Q: What is the target, and what is the starting binder? The target is ThiS, a thiamine biosynthesis protein from Mogibacterium, and the sequence may be only one domain of it: MIRVNGREHEYIKDMTIEELIVALEYNPVRIAVEYMGRILPRSEYGRVVIADGDCIEIVCFMGGG
The binder is an antibody Fv with a heavy chain, HC, and a light chain, LC, and this is the first baseline: VH: EVQLVESGGGLVQPGGSLRLSCAASGFTFSDNLMHWVRQAPGKGLEWIGEIYPRLNQINVHEKFKDRFTISVDKAKNSAYLQMNSLRAEDTAVYYCTRGEVTDDPYLPIDVWGQGTLVTVSS VL: DIQLTQSPSSLSASVGDRVTITCRASESVSEHGKNFLQWYQQKPGKAPKLLIYAADKLESGVPSRFSGSGSGTDFTLTISSLQPEDFATYYCQQDLTPLTFGQGTKLEIK

In silico complex, binder last:
């Protein structure tokens, strides 16, 4: 299991942060990602492979309703 | 040098369709955010939608979702706006634009094409 | 949608004047300490040109007489000493989707 925004999600072997973002239907250009306590640059999304037990925080930059 | 060139504008009757094209050069097309923005004669600017080509991630304003579709052809470094069921109120200059994607969360529209005029008239 | 209202809608000024234009958002355009507010200049028959992004950051190649300030819902564009080439229409724009533009401020020679 991995944790995304405090919620448990299935661990998938060899999944990158970018693939997770797409699978969870986030807009990758309108978010920031904190991976294991550090802000992950957008340029790293496609090459960071998620490990079992990882913690990920995703922040959206969207207008309020 | 970074360039965006729109084409495909013209005169069309109400209820008609038109496909606008945007040819991009001078930057990594797939890694940048592309928008369509329009401006009716003598009026302000109106955002239509955006696409992130690398992931084919599309966001079209609810006002246009039923009639307008945004797409890309990465092999041709081109973006498209398909407009259907056109109305007189769709008469405008249509701009293809780039939002530069960096590690910074800001996405300013920093490059604009010259625009292409669409006139919807009987 | 976040509505942006510019003030004034038009203004006349002389070369050398200090000009201020305001932009008020119907909701905050600040998220996590970041201001998602841009300013554009548009001359007749031309596409808009980016001047300021993130409320106060000057775009490369834009003269230093242009500056921006503000946060939350209230923003200001300032031209410190107006030049002949600055007579144009100015738009604010926010990019917390859906993107919206202000109605514009037309700056004319007096």

A: ThiS proteins are small sulfur carriers that work through a Gly-Gly tail at the C-terminus. Everything here, poses and binding effects alike, is computed rather than measured, and could be wrong. Residues are counted straight along each chain, so antibody numbers don't follow a standard scheme.

Q: Where on ThiS does the antibody sit?

A: On a patch built from several stretches of the target: the loop Asn27 to Arg30, the strand residues Ile31 and Ala32, the turn from Ile39 to Ser43, and the end of the chain from Val59 to Gly64. Phe61 offers a large nonpolar surface, while Arg30 and Arg42 bring positive charge. In the starting model, HC covers the Pro28-Val29 loop and reaches Arg42 and Ser43, while LC lies mostly over Phe61 and the tail.

Q: Does combining HC Pro105→Ile, HC Leu107→Trp, LC Leu96→Lys and LC Thr97→Asp disrupt the binder's association with the target?

A: Yes, association is predicted to be heavily disrupted, and the baseline stays. In the baseline, HC Pro105 packs against target Phe61, HC Leu107 against Val29 and Arg30, and LC Leu96 against Phe61, Met62 and Gly63. LC Thr97 touches Arg30 and pairs backbone to backbone with Gly63. The new model is too uncertain to show what replaces these contacts. Lys96 may contribute by putting a charge on a largely nonpolar patch, but four substitutions together can't be separated.

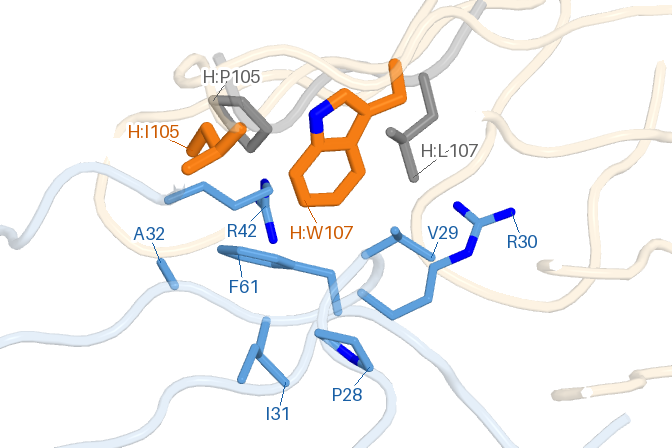
HC Leu107→Trp and HC Pro105→Ile near target Val29, Arg30 and Phe61, with old side chains in gray, new ones in orange and the target in blue. Here and below, any dashes link polar atoms that lie close in one sampled model; a bond that most other predictions lack is treated as absent in the text.

Q: Hey, HC Leu55→Tyr, HC Val101→Ile, HC Leu107→Met and LC Leu99→Arg: good idea or bad idea for binding?

A: Bad idea; predicted binding drops, though not as far as in the previous design. The baseline is unchanged. HC Leu55 sits against target Glu18, Val22 and Pro28, HC Val101 against Val29, and HC Leu107 against Val29 and Arg30. LC Leu99 only grazes Arg30. The substituted contacts can't be read reliably. One possible factor is Arg99, which brings a second positive charge near Arg30, but nothing here isolates it.

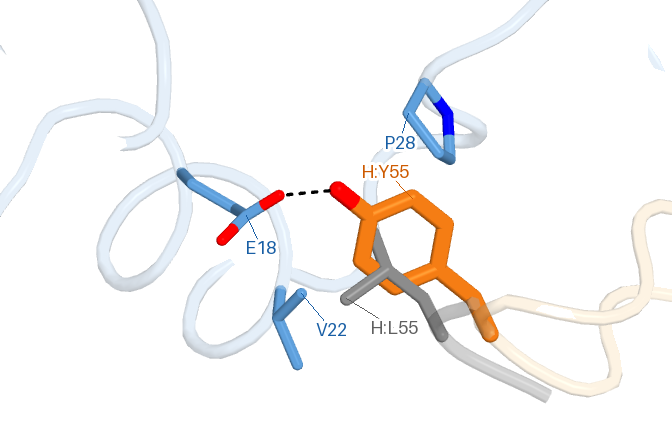
HC Leu55→Tyr beside target Glu18, Val22 and Pro28.

Q: Any binding penalty from HC Asp103→Tyr on its own?

A: Yes, a large predicted penalty, so the baseline holds. HC Asp103 packs on target Pro41 and its side chain hydrogen-bonds with the backbone of Arg42 and Ser43 and with the Ser43 side chain. No dependable position emerges for the tyrosine. Since this is the only substitution, the loss belongs to it. The likely reason is that tyrosine lacks the compact, charged group that makes those bonds.

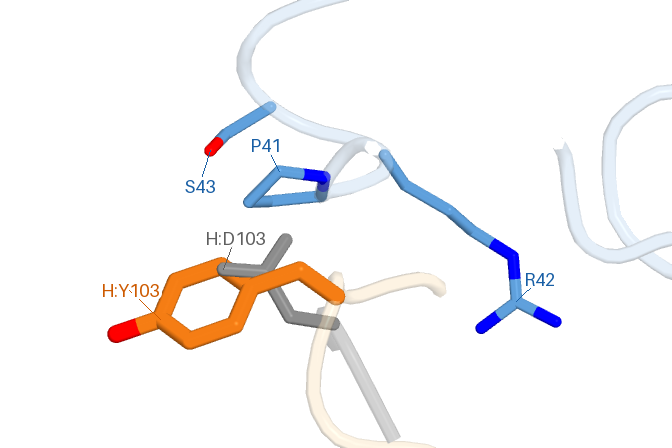
HC Asp103→Tyr, laid onto the earlier design's pose, near target Pro41, Arg42 and Ser43.

Q: Does the set HC Leu107→Phe, LC Glu27→Asn, LC Leu96→Val and LC Leu99→Pro disrupt the binder's association with the target?

A: Yes, the model predicts severe disruption, and the baseline is kept. HC Leu107 and LC Leu96 are the main contacts being altered, the first on target Val29 and Arg30, the second on Phe61, Met62 and Gly63. LC Glu27 and LC Leu99 make only marginal contact, with Gly64 and Arg30 respectively. The new arrangement isn't resolved with confidence. Valine is shorter than leucine and may cover less of the tail, but the blame can't be assigned to one change.

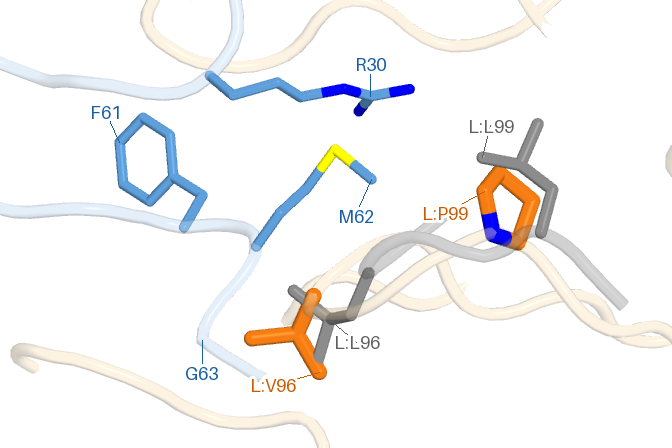
LC Leu96→Val and LC Leu99→Pro near target Arg30, Phe61, Met62 and Gly63.

Q: Hey, HC Tyr52→Gly, HC Leu55→Phe, HC Asp103→Gly and LC Thr97→Lys: good idea or bad idea for binding?

A: Bad idea; predicted binding falls a long way. The baseline survives. HC Tyr52 packs on target Pro28 and Val29, HC Leu55 on Glu18, Val22 and Pro28, and HC Asp103 holds the Arg42-Ser43 turn. LC Thr97 lies against Arg30 and pairs with Gly63. The new contacts are left unclear. Glycine has no side chain, so whatever the side chains of Tyr52 and Asp103 supplied must go, which probably hurts. How much each substitution costs is unknown.

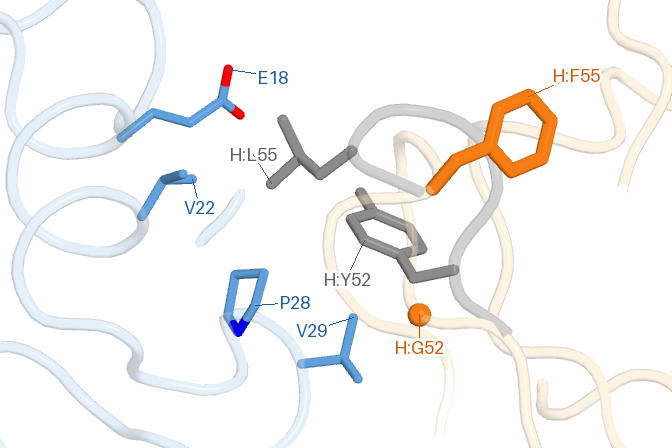
HC Leu55→Phe and HC Tyr52→Gly, laid onto the earlier design's pose, near target Glu18, Val22, Pro28 and Val29.

Q: Any binding penalty from HC Thr102→Asp with LC Thr97→Leu?

A: None; it's a predicted bonus, and this pair becomes the new baseline. The backbone of HC residue 102 keeps its hydrogen bond to target Arg42. LC Leu97 still packs on Arg30, though the backbone pairing with Gly63 is no longer seen. Nearby, LC Lys34 now rests on Phe61. These modest shifts don't clearly explain the gain, and the two substitutions aren't tested apart.

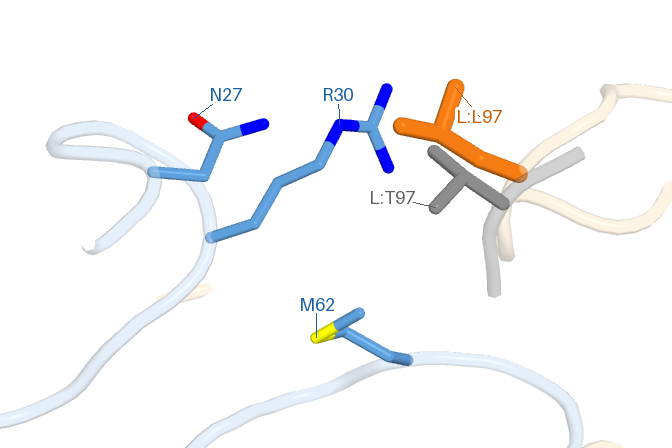
LC Thr97→Leu near target Asn27, Arg30 and Met62.

Q: Does HC Tyr52→Asp with LC Phe36→Met disrupt the binder's association with the target?

A: Yes, strong disruption is predicted, and the baseline carries on. HC Tyr52 packs on target Pro28 and Val29, and LC Phe36 packs on Phe61. Neither new side chain can be placed with confidence. Aspartate swaps a broad aromatic surface for a small charged group beside a nonpolar loop, which may be part of the cost. The share owed to methionine is unknown.

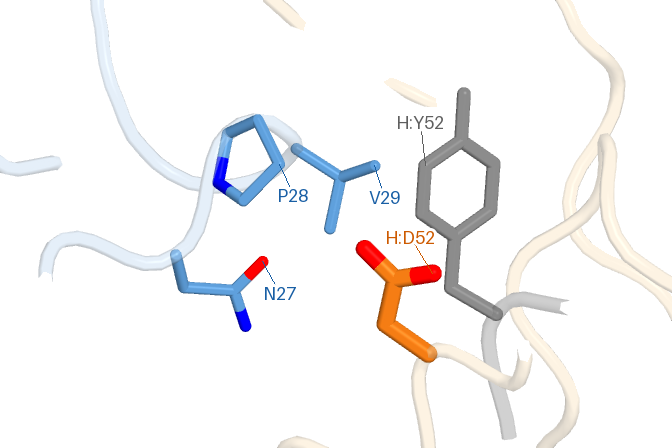
HC Tyr52→Asp near target Asn27, Pro28 and Val29.

Q: Hey, HC Asp103→Trp and LC Lys34→Met: good idea or bad idea for binding?

A: Bad idea; binding is predicted to weaken, and the baseline stays. HC Trp103 keeps the packing on target Pro41 but loses the hydrogen bonds Asp103 made with Arg42 and Ser43. LC Met34 still packs on Phe61, as Lys34 did. Around them, HC Val101 moves from Val29 to Arg42, and a backbone bond to Arg42 passes from HC Asp102 to HC Pro105. The lost Asp103 bonds are the likeliest reason, though the pair isn't separated.

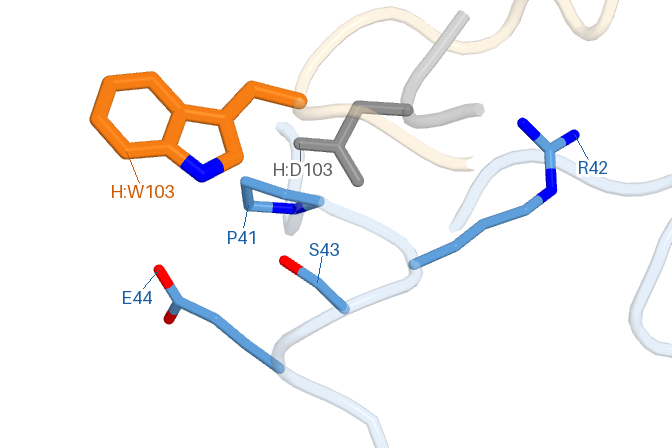
HC Asp103→Trp near target Pro41, Arg42, Ser43 and Glu44.

Q: Any binding penalty from HC Glu50→Val, HC Leu55→Trp, HC Asp103→Ser and HC Leu107→Phe together?

A: Yes, a heavy predicted penalty, with no change of baseline. HC Glu50 forms a salt bridge with target Arg30, HC Leu55 fills in beside Glu18, Val22 and Pro28, HC Asp103 bonds to the Arg42-Ser43 turn, and HC Leu107 covers Val29 and Arg30. The model gives no trustworthy view of the replacements. Valine is uncharged and can't form the salt bridge to Arg30, a plausible contributor among four.

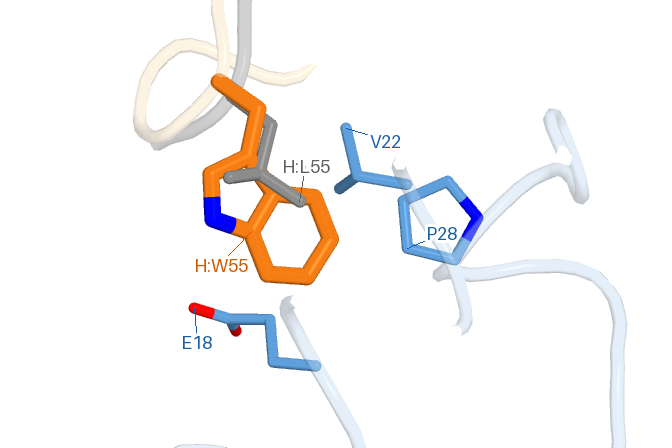
HC Leu55→Trp, laid onto the earlier design's pose, near target Glu18, Val22 and Pro28.

Q: Does LC His32→Ile disrupt the binder's association with the target?

A: No, association is predicted to be promoted, and this design becomes the baseline. LC His32 packs on target Val59 and Phe61; Ile32 packs on those two plus Ala32 and Ile39. A nonpolar side chain probably suits this nonpolar pocket better. Elsewhere there is a trade. HC loses its salt bridge from Arg54 to Glu18 and some packing by Tyr52 and Leu55. It gains contacts with Arg42 through Val101 and the backbone of Pro105, and LC Ile2 reaches Gly63.

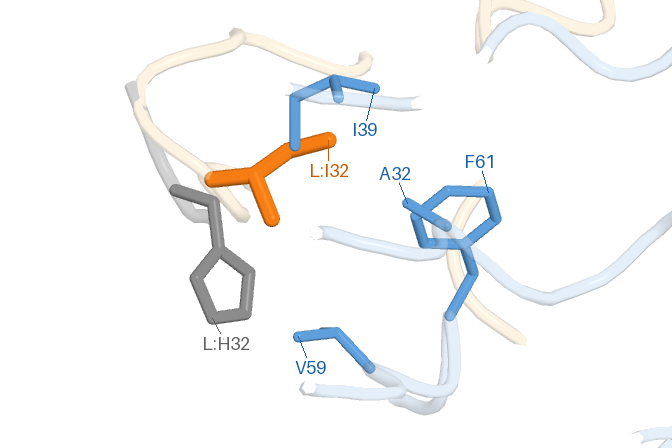
LC His32→Ile near target Ala32, Ile39, Val59 and Phe61, with the old binder laid onto the new pose.

Q: Hey, LC Asp95→Arg: good idea or bad idea for binding?

A: Bad idea; predicted binding drops sharply, and the baseline remains. LC Asp95 grips target Arg30 twice, through a backbone hydrogen bond and a side-chain salt bridge. Arg95 keeps the backbone bond but sets one positive charge close to another. That repulsion, with the lost salt bridge, is the likely cause. Small packing gains by HC Tyr52 on Pro28 and LC Leu96 on Gly63 don't make up for it.

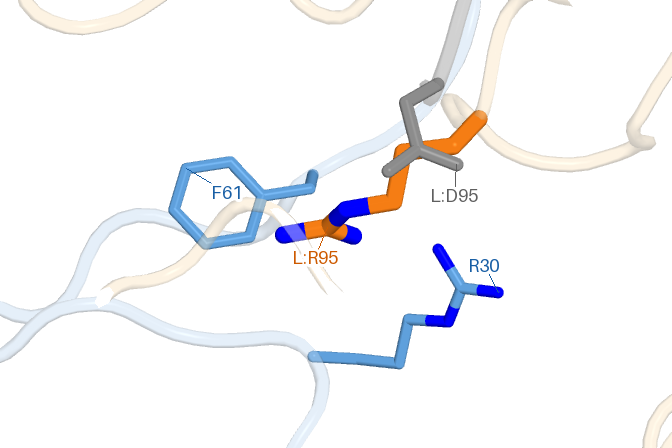
LC Asp95→Arg near target Arg30 and Phe61.

Q: Any binding penalty from LC Ile32→His with LC Phe36→Gln?

A: Yes, a large one is predicted, so the baseline is retained. LC Ile32 touches target Ala32, Ile39, Val59 and Phe61, whereas His32 keeps only Val59. LC Phe36 packs on Phe61, and Gln36 hardly reaches it. The backbone bond from HC Pro105 to Arg42 also disappears. Both substitutions put polar groups where nonpolar ones were packing, which probably explains the direction, but not how the loss divides.

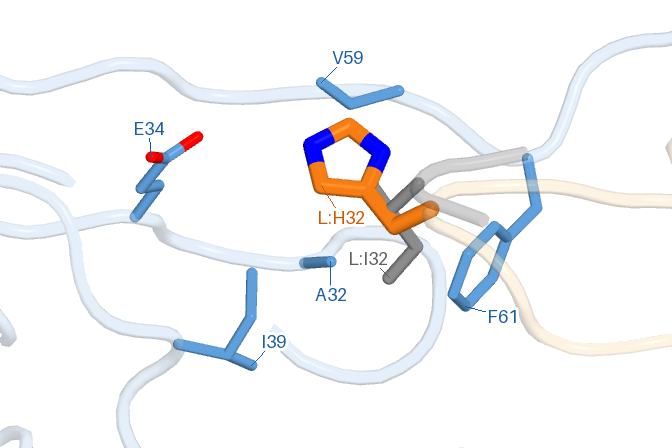
LC Ile32→His near target Ala32, Glu34, Ile39, Val59 and Phe61.

Q: Does the set HC Asp102→Gln, HC Leu107→Trp, LC Lys34→Phe and LC Phe36→Val disrupt the binder's association with the target?

A: No, association is predicted to be strongly promoted, and all four substitutions enter the baseline. HC Leu107 packs only on target Arg30; Trp107 packs on Val29, Arg30 and Phe61, and its side chain hydrogen-bonds to the backbone of Val29. LC Lys34 has no lasting contact, while Phe34 packs on Ile39 and Phe61. LC Val36 still touches Phe61, as Phe36 did, and HC Gln102 keeps the backbone bond to Arg42. Some contacts are lost, including LC Ile32 on Ala32, but HC Pro105 now covers Ala32. The added aromatic surface likely helps, yet no one substitution earns the credit.

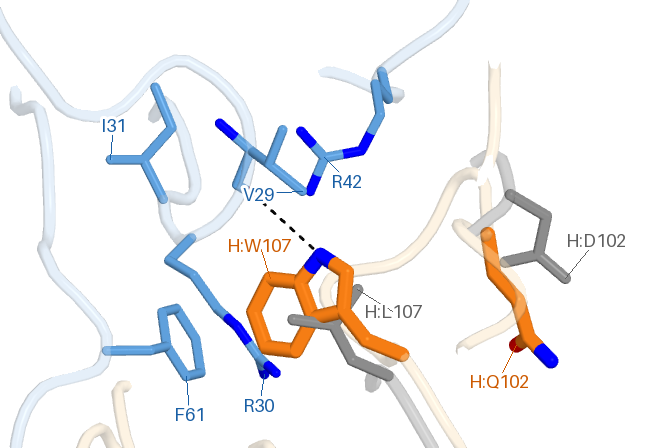
HC Leu107→Trp and HC Asp102→Gln near target Val29, Arg30, Ile31, Arg42 and Phe61.

Q: Hey, HC Leu33→Ile and LC Ile32→Arg: good idea or bad idea for binding?

A: Bad idea; binding is predicted to decline, and the baseline stays put. HC Ile33 packs on target Val29 just as Leu33 does. LC Arg32 keeps Ile32's contact with Val59 and adds a salt bridge with Glu34, while HC Gln57 loses its packing on Pro28. Placing a charge in a mostly nonpolar pocket may cost more than the salt bridge returns, but the contacts don't settle it.

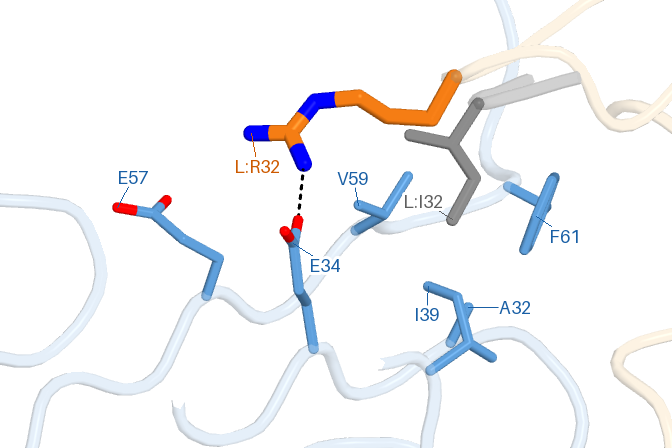
LC Ile32→Arg near target Ala32, Glu34, Ile39, Glu57, Val59 and Phe61.

Q: Any binding penalty from HC Pro105→Leu?

A: Yes, a large predicted penalty, and the baseline is kept. HC Pro105 packs on target Ala32 and Phe61; Leu105 leaves both and only skims Arg42. The neighbours shift too: HC Val101 loses Val29, Gln102 loses its backbone bond to Arg42, and Asp103 loses Pro41, while HC Asp104 picks up Pro41 and an Arg42 backbone pairing. The lost packing is the likely reason. Why leucine, also nonpolar, fails to keep it isn't clear from the contacts.

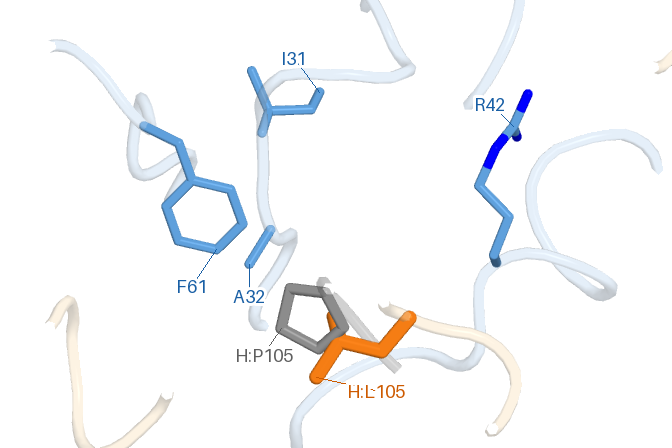
HC Pro105→Leu near target Ile31, Ala32, Arg42 and Phe61.

Q: Which design ends up best?

A: The one with HC Gln102 and Trp107, and LC Ile32, Phe34, Val36 and Leu97. It is predicted to bind far better than the start, with a confidently modelled interface. Its HC and LC: VH: EVQLVESGGGLVQPGGSLRLSCAASGFTFSDNLMHWVRQAPGKGLEWIGEIYPRLNQINVHEKFKDRFTISVDKAKNSAYLQMNSLRAEDTAVYYCTRGEVQDDPYWPIDVWGQGTLVTVSS VL: DIQLTQSPSSLSASVGDRVTITCRASESVSEIGFNVLQWYQQKPGKAPKLLIYAADKLESGVPSRFSGSGSGTDFTLTISSLQPEDFATYYCQQDLLPLTFGQGTKLEIK

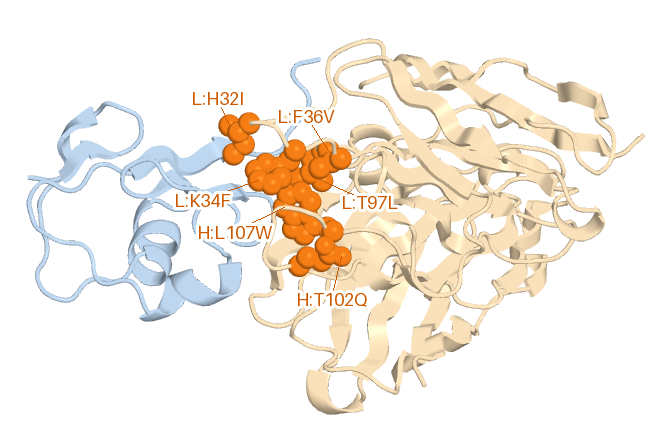
The whole final complex, with the target in pale blue, the binder in pale orange and the side chains that differ from the start as orange spheres.

Q: So what does this target want from a binder?

A: The predictions favor nonpolar cover over target Phe61 and its neighbours, framed by well-placed acids. On LC, position 32 favors isoleucine: it gains when tested alone, and histidine and arginine appear only in weaker designs. Phe34 and Val36 fit beside it in the best design, though their separate effects are unknown. Leu96 is worth keeping over the tail, since designs with lysine or valine there do poorly, always alongside other changes.

For Arg30, keep a negative charge at LC Asp95; reversing it alone is costly. HC Glu50 also pairs with Arg30, but its replacement is tested only in a group. At the Arg42-Ser43 turn, keep HC Asp103. Tyrosine alone is heavily penalized, and tryptophan, glycine and serine all sit in losing combinations. HC residue 102 bonds through its backbone, so its side chain looks more open to change.

Keep HC Pro105, because leucine alone is a large setback. HC Trp107 looks valuable in the best design, but it also appears in a losing group, so its benefit may depend on its partners. Around Pro28 and Val29, HC Tyr52 and Leu55 are the safer choices, as every design replacing them is predicted to be worse, though never through one change alone. Above all, avoid polar or charged side chains in the nonpolar pocket and extra positive charge beside Arg30.